The binder covers a stretch of beta strands, with neighbouring loops and helices, on an IS200/IS605 family transposase from Bacteroidota. This surface mixes hydrophobic side chains with polar groups.

The target sequence is: MANTYTQLYFHVVFTVKYRQNLIRKDWEDELYKYITGIVSSQNQKMMIINGIPNHIHMLIGTKPNCNLSDLVRDIKANSSKWINSKKLVNTRFEWQSGFGAFTVGHSQVKRVVNYIKNQEKHHQRKSFKEEYIEFLKTNAVDYDEKYVFDRRQGN

The binder is a nanobody, starting as: EVQLVESGGGVVQPGGSLRLSCAASGFTISSSLMYWYRQAAGIERELIAAITADGNVVYVDSVKGRFTISRDNSENTMYLQMNSLRAEDTGLYYCARFPELVWFDEDDFRQLLSWGQGTLVTVSS

The predicted pose of the binder on its target:
Amino acid sequence: MANTYTQLYFHVVFTVKYRQNLIRKDWEDELYKYITGIVSSQNQKMMIINGIPNHIHMLIGTKPNCNLSDLVRDIKANSSKWINSKKLVNTRFEWQSGFGAFTVGHSQVKRVVNYIKNQEKHHQRKSFKEEYIEFLKTNAVDYDEKYVFDRRQGN
Amino acid sequence: EVQLVESGGGVVQPGGSLRLSCAASGFTISSSLMYWYRQAAGIERELIAAITADGNVVYVDSVKGRFTISRDNSENTMYLQMNSLRAEDTGLYYCARFPELVWFDEDDFRQLLSWGQGTLVTVSS
């Protein structure tokens, strides 16, 4: 019942501070489960989460009045605390400040899910920006390239 | 440059109707997630309605059944039809746009949006 009200979709990306390759395969699935739990506890729906050692991608179904920034802040704060309390890395784990967020239309949800599933393959060859621009071109009929990335863009 | 200009506000009696417009320039309204927010005196801005790029509409419960969001792609304009207006609908009404792509060092959600200047709606008897 609660999830029947999630009517907006966002593709969200954020990175490990300094783009360090700290997220290891032996615990990344537990991290993803932990983050999914945070999203669910906020009455939002994790459609998919995946990543590589230096960043993660999520597709989140949200209620229309969800404050996405507050949600991402909660995810970052609790997940970094969880990683550090478990001593999963040899140094202090931190996320990089900021995040990328992209609106996803209902008709594009399946395509974005598949994009996120195949994240390790995508980043073997290209930066996130290059790959996501290519994804938009392949799956979007009409969008304005000059407004796809803000001037204060991250990686 | 992205610009949003609201119009159509005014004074109306309870039970009355108004139609608000949000004229957009610098982007294509049909390719964007668009919002209507309102702000009553002494209260933070609150979301009331949204329309996605693919045309799906969402409303908060307090306006569902009374307000209708729509758009005219040929005029690059979004609308809010407000019926059965109540005193608690009084406030400054803003349209807002979520960019197709946002990458910020800052993470305040309202800083992610582009905003119009607002149009005042007053419902009084």
């Amino acid at each position: 019942m609660a999830n029947t009200y999630t009517q907006l979709y966002f593709h969200v990306v954020f990175t490990v501070k300094y783009r360090q390759n700290l997220i290891r395969k032996d615990w990344e699935d537990e991290l993803y489960k932990y983050i999914t739990g945070i999203v669910s506890s906020q009455n939002q729906k994790m459609m998919i989460i995946n990543g590589i050692p230096n960043h993660i991608h999520m597709l989140i179904g949200t209620k229309p009045n969800c404050n996405l920034s507050d949600l991402v802040r909660d995810i970052k704060a609790n997940s970094s605390k969880w990683i550090n309390s478990k001593k999963l890395v040899n140094t202090r784990f931190e996320w990089q400040s900021g995040f990328g967020a992209f609106t996803v239309g209902h008709s594009q949800v399946k395509r974005v899910v598949n994009y996120i599933k195949n994240q390790e393959k995508h980043h073997q060859r290209k930066s996130f920006k290059e790959e996501y621009i290519e994804f938009l071109k392949t799956n979007a009929v009409d969008y304005d390239e000059k407004y796809v990335f803000d001037r204060r863009q991250g990686n | 440059e992205v610009q949003l200009v609201e119009s159509g506000g005014g004074v109306v009696q309870p039970g009355g109707s108004l139609r608000l417009s949000c004229a957009a320039s610098g982007f294509t309204i049909s390719s964007s997630l668009m919002y209507w927010y309102r702000q009553a005196a002494g209260i933070e801005r609150e979301l009331i309605a949204a329309i996605t790029a693919d045309g799906n509409v969402v409303y908060v419960d307090s306006v569902k059944g009374r307000f209708t969001i729509s758009r005219d792609n040929s005029e690059n304009t979004m609308y809010l039809q407000m019926n059965s207006l109540r005193a608690e609908d009084t406030g400054l009404y803003y349209c807002a746009r979520f960019p197709e792509l946002v990458w910020f060092d800052e993470d305040d959600f309202r800083q992610l949006l582009s905003w119009g200047q607002g149009t005042l709606v007053t419902v009084s008897s």

Structures and binding effects here are model predictions, so experiments might show otherwise. Numbering runs sequentially along each chain, without an antibody scheme. Every swap is in the binder, and each step is compared with the reference, the best design so far.

What happens with arginine in place of Thr52 and isoleucine in place of Val58 in CDR2, plus methionine in place of Glu100 in CDR3? Predicted binding is weaker, and the start remains the reference. Val58 originally rests against target Pro64, while the other two only brush the target. The variant cannot be placed reliably, so its contacts offer no explanation.

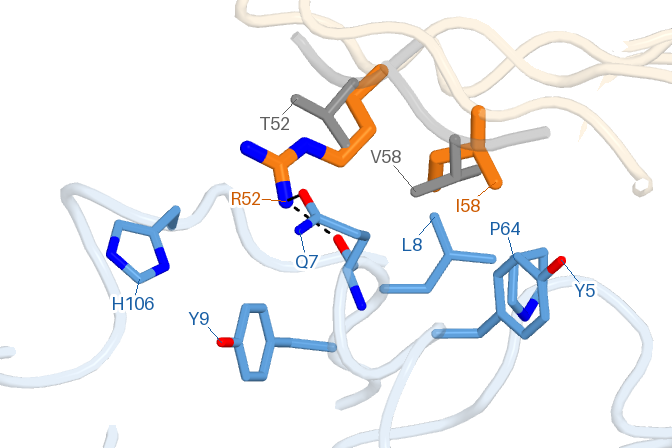
Arginine in place of Thr52 and isoleucine in place of Val58, old side chains gray and new orange, with target Leu8, Pro64 and His106 in blue. Dashes in these pictures mark polar contacts in a single prediction; the discussion ignores those that don't recur across predictions.

How about phenylalanine in place of Tyr35 in CDR1, with methionine in place of Leu101 in CDR3? Computed binding is essentially unchanged, and the reference stays. Phe35 settles against target Leu8, while Met101 keeps target Phe102 and Val148 and trades Phe149 for Leu136. These hydrophobic contacts may be roughly equivalent.

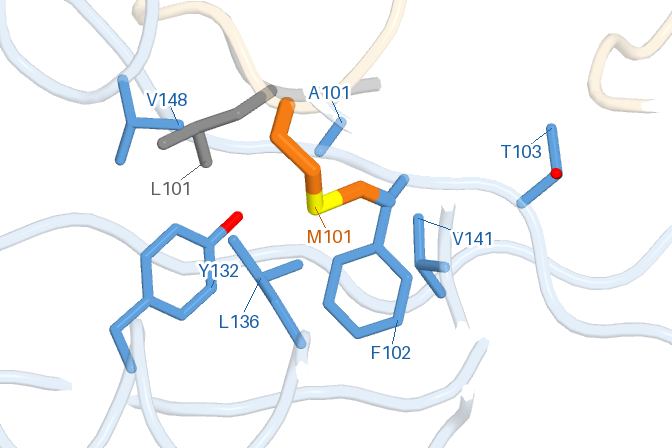
Methionine in place of Leu101, with target Phe102, Leu136 and Val148.

What does valine in place of Phe104 do in CDR3? Predicted affinity is higher, making this the reference. Valine keeps the backbone hydrogen bond to target Phe99 and also nestles against that residue, perhaps because a compact, beta-branched side chain suits strand pairing. Binder Glu100 gains hydrogen bonds to target Thr103, although binder Val102 loses its bond to target Ala101.

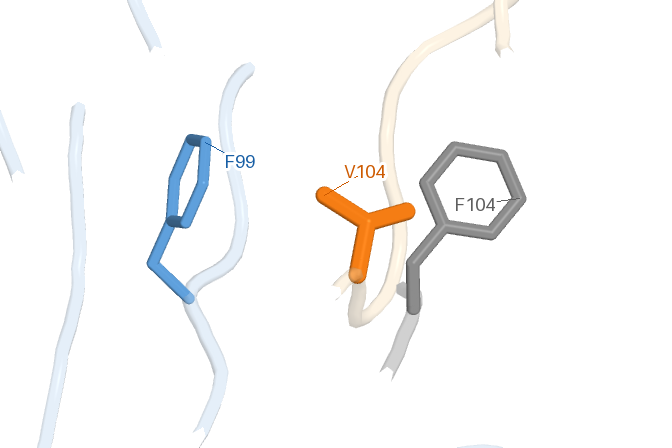
Valine in place of Phe104 beside target Phe99, with the old binder laid onto the new pose.

What follows from glycine in place of Asn56 in CDR2, with phenylalanine in place of Leu101 and tyrosine in place of Phe109 in CDR3? Computed binding goes up, and all three carry forward. Where Leu101 meets only target Ala101, Phe101 also reaches target Gly100, Phe102, Tyr132 and Val148. Gly56 and Tyr109 give up their predecessors' hydrogen bonds and packing. A ring filling a hydrophobic patch could outweigh that, but no swap is isolated here.

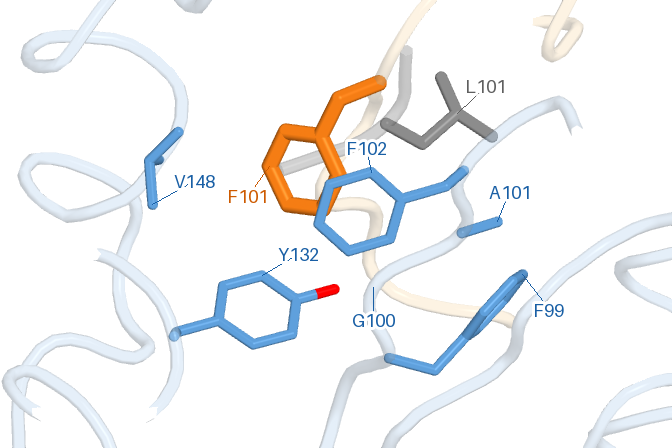
Phenylalanine in place of Leu101, with target Phe102, Tyr132 and Val148.

How does CDR3 respond to arginine in place of Phe98 and lysine in place of Val102? The pair is expected to hurt and is dropped. Phe98 lies against target Phe10, Ala101 and Thr103, a patch arginine only grazes, and Lys102 lacks valine's backbone bond to target Ala101. Positive charges probably suit this largely nonpolar surface poorly.

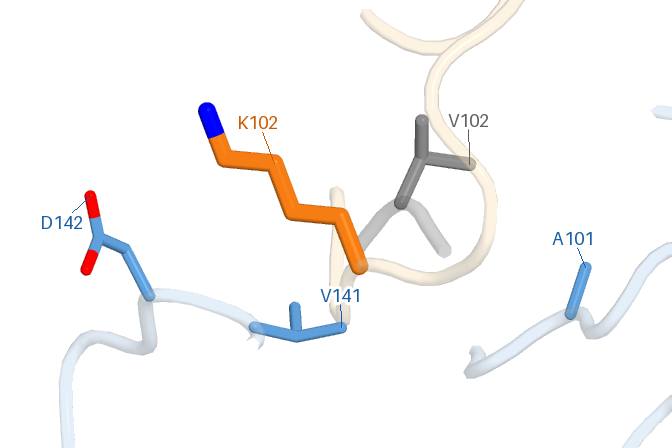
Lysine in place of Val102, with target Ala101, Val141 and Asp142.

What about tyrosine in place of both Val102 and Trp103 in CDR3? Predicted affinity is lower, so the reference holds. Tyr102 keeps the backbone bond and adds packing. Tyr103 gains a hydrogen bond to target Ser97 but loses tryptophan's contact with target Phe128, suggesting that the larger ring may matter.

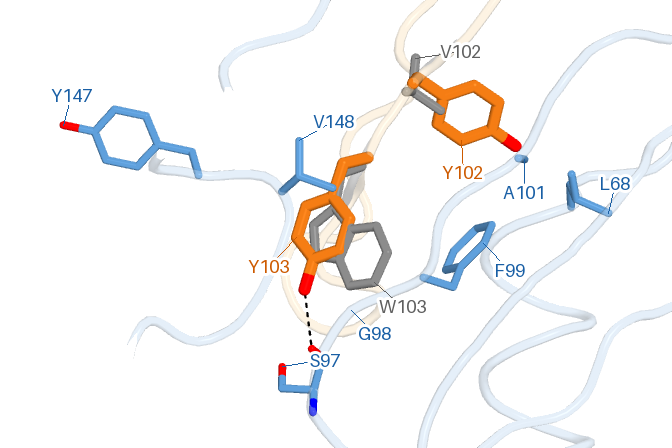
Tyrosine in place of Val102 and Trp103, with target Ser97, Phe99 and Ala101.

What comes of tryptophan in place of Tyr35 in CDR1? It brings a predicted loss, and tyrosine stays. Tryptophan retains the contact with target Leu8 and adds target Pro64, so the contacts do not explain the result.

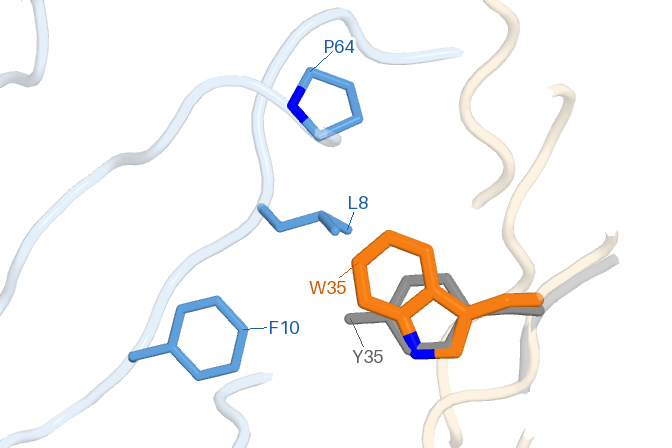
Tryptophan in place of Tyr35, with target Leu8, Phe10 and Pro64.

How does CDR2 fare with tyrosine in place of Asp54 and leucine in place of Val58? Predicted binding is far weaker, and neither is kept. Asp54 hydrogen-bonds to target His106 and Ser107 at the start of a helix, a natural site for a small carboxylate. Tyrosine forfeits those bonds, a plausible cost, though Leu58 may contribute despite adding contacts with target Gln7 and Leu8.

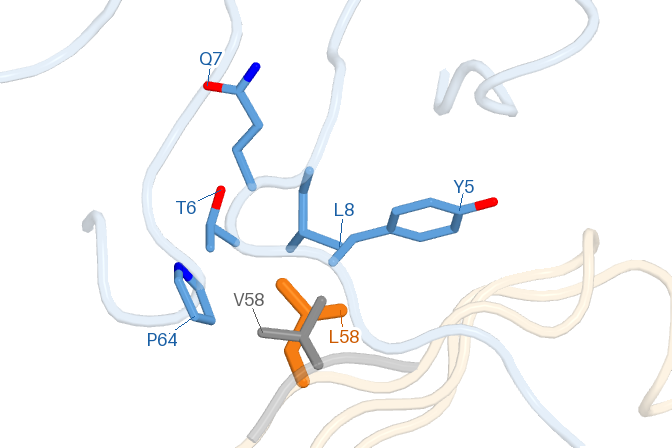
Leucine in place of Val58, with target Tyr5, Leu8 and Pro64.

Where do leucine in place of Val57 in CDR2 and methionine in place of Phe98 in CDR3 lead? They give a predicted gain and become the reference. Leu57 preserves backbone bonds to target Asn3 and Tyr5, and Met98 still covers target Phe10 and Thr103, though each sheds some packing. The benefit may arise elsewhere, as binder Val60, Trp103 and Asp107 gain contacts with target Pro64, Arg152 and Arg73, respectively.

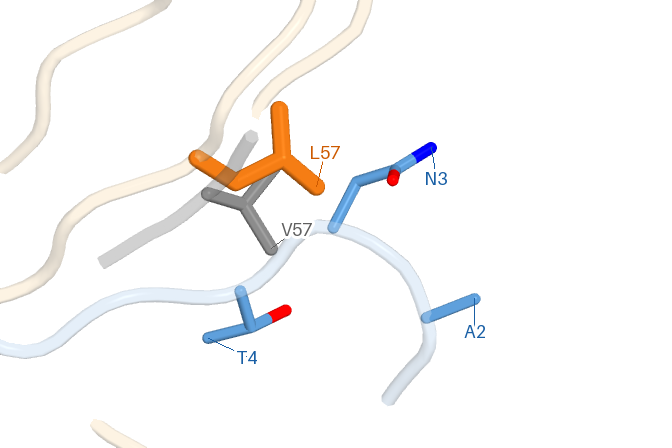
Leucine in place of Val57, with target Ala2, Asn3 and Thr4.

What is the effect of methionine in place of Leu33 in CDR1? Computed binding goes down, so leucine remains. Methionine adds target Leu8 to the existing contacts with target Phe10 and Thr103, but binder Trp103 parts from target Arg152. The longer chain may disturb the wider fit.

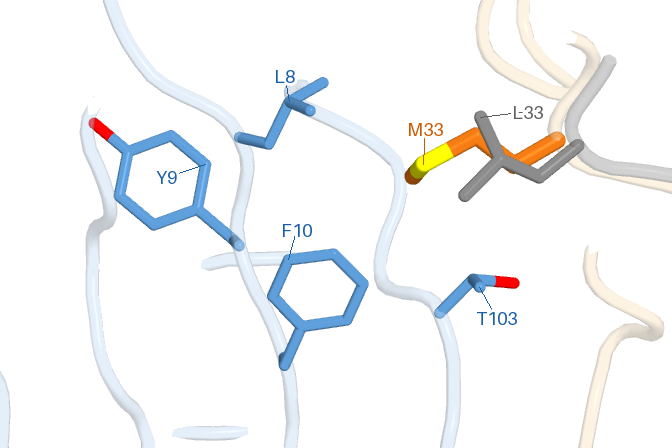
Methionine in place of Leu33, with target Leu8, Phe10 and Thr103.

And aspartate in place of Phe101 in CDR3? The predicted loss is large, and the reference stands. Aspartate still meets target Phe102 and picks up Leu136, but loses target Gly100, Ala101 and Val148. Setting a charge among hydrophobic residues while removing the ring is probably costly.

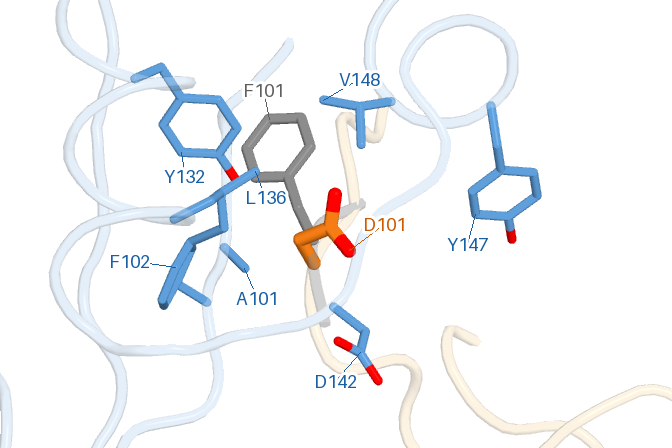
Aspartate in place of Phe101, with target Phe102, Leu136 and Val148.

What if all three CDRs change, with threonine in place of Tyr35 and leucine in place of both Val58 and Phe101? Predicted affinity is much lower, and none carries forward. Thr35 loses tyrosine's light touch on target Leu8 and Phe10. Leu58 exchanges target Tyr5 for Thr6 and Gln7, and Leu101 exchanges target Gly100 and Ala101 for Leu136. Any of these could contribute.

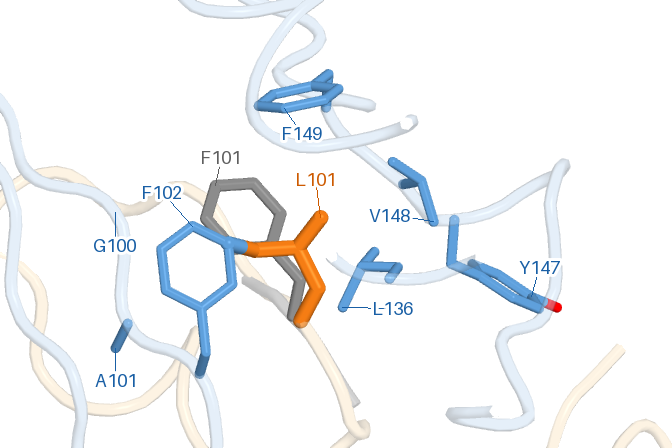
Leucine in place of Phe101, with target Ala101, Phe102 and Leu136.

How do methionine in place of Val104 and glutamate in place of Asp105 play out in CDR3? Together they are expected to hurt, leaving the reference unchanged. Met104 preserves valine's contacts with target Phe99. Glu105, however, loses aspartate's salt bridge to target Arg152 and hydrogen bond to target Ser97, suggesting that length matters as well as charge.

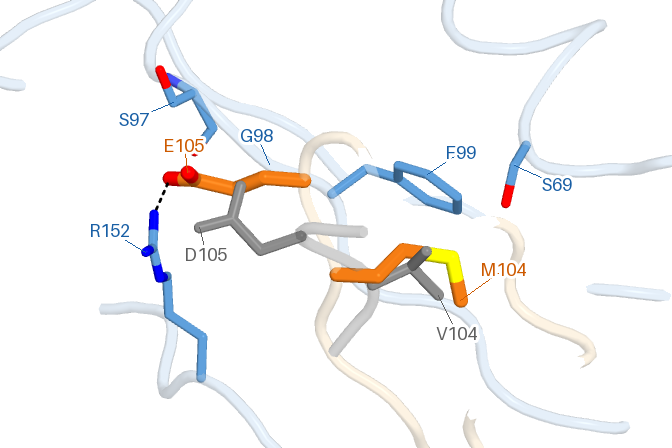
Methionine in place of Val104 and glutamate in place of Asp105, with target Ser97, Phe99 and Arg152.

What results from tyrosine in place of Gly55 and methionine in place of Leu57 in CDR2, plus methionine in place of Phe101 in CDR3? Computed binding goes down sharply, and the swaps are set aside. Contacts at the CDR2 positions look the same. Met101 touches more hydrophobic side chains but leaves target Gly100 and Ala101, while binder Asp108 and Tyr109 lose target Asn67. CDR3 may be seated less well.

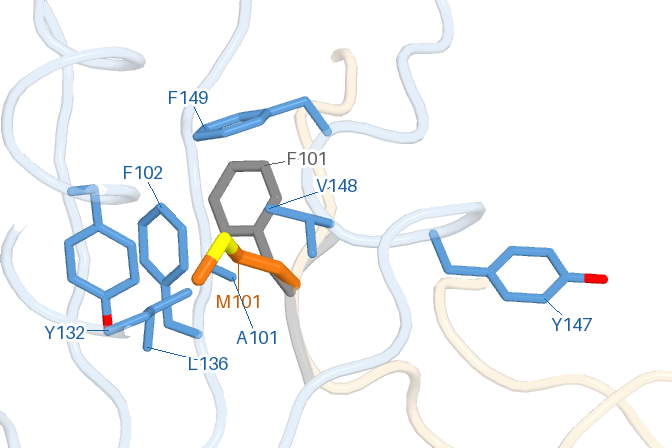
Methionine in place of Phe101, with target Phe102, Tyr132 and Phe149.

What do histidine in place of Gly56 in CDR2 and arginine in place of Met98 in CDR3 bring? Predicted binding is much weaker, so the reference is retained. Binder position 56 stays at the margin, while Arg98 loses methionine's hold on target Phe10 and Thr103, and the binder shifts. Charge again seems ill suited there, though arginine is never tested alone.

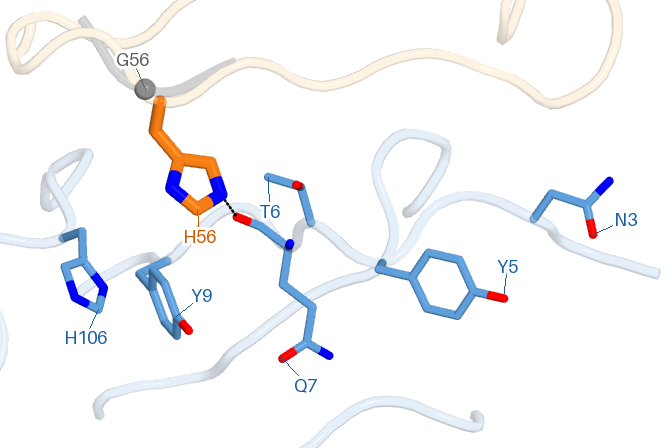
Histidine in place of Gly56, with target Asn3, Tyr5 and His106.

The best design overall comes from the ninth step, with far stronger predicted binding than the start and a confidently modelled interface. It carries Gly56, Leu57, Met98, Phe101, Val104 and Tyr109.

Its sequence is: EVQLVESGGGVVQPGGSLRLSCAASGFTISSSLMYWYRQAAGIERELIAAITADGGLVYVDSVKGRFTISRDNSENTMYLQMNSLRAEDTGLYYCARMPEFVWVDEDDYRQLLSWGQGTLVTVSS

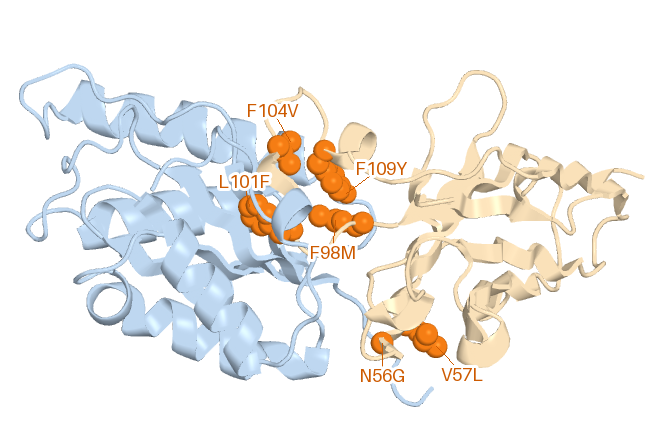
The whole final complex, target pale blue and binder pale orange, with side chains that differ from the start as orange spheres.

The predictions favor a binder that pairs backbone to backbone with this target: binder positions 100, 102 and 104 with target Thr103, Ala101 and Phe99, and binder position 57 with target Asn3 and Tyr5. Around that pairing, they favor the binder's aromatic Phe101 and Trp103, compact Val104, and nonpolar Leu33, Val58 and Met98. Short carboxylates at binder positions 54 and 105 supply polar anchors at target Ser107 and Arg152.

Single swaps argue against aspartate at binder position 101, phenylalanine at 104, methionine at 33 and tryptophan at 35. Combined swaps suggest, less firmly, avoiding arginine at 98, larger side chains at 58, and replacement of either anchoring aspartate.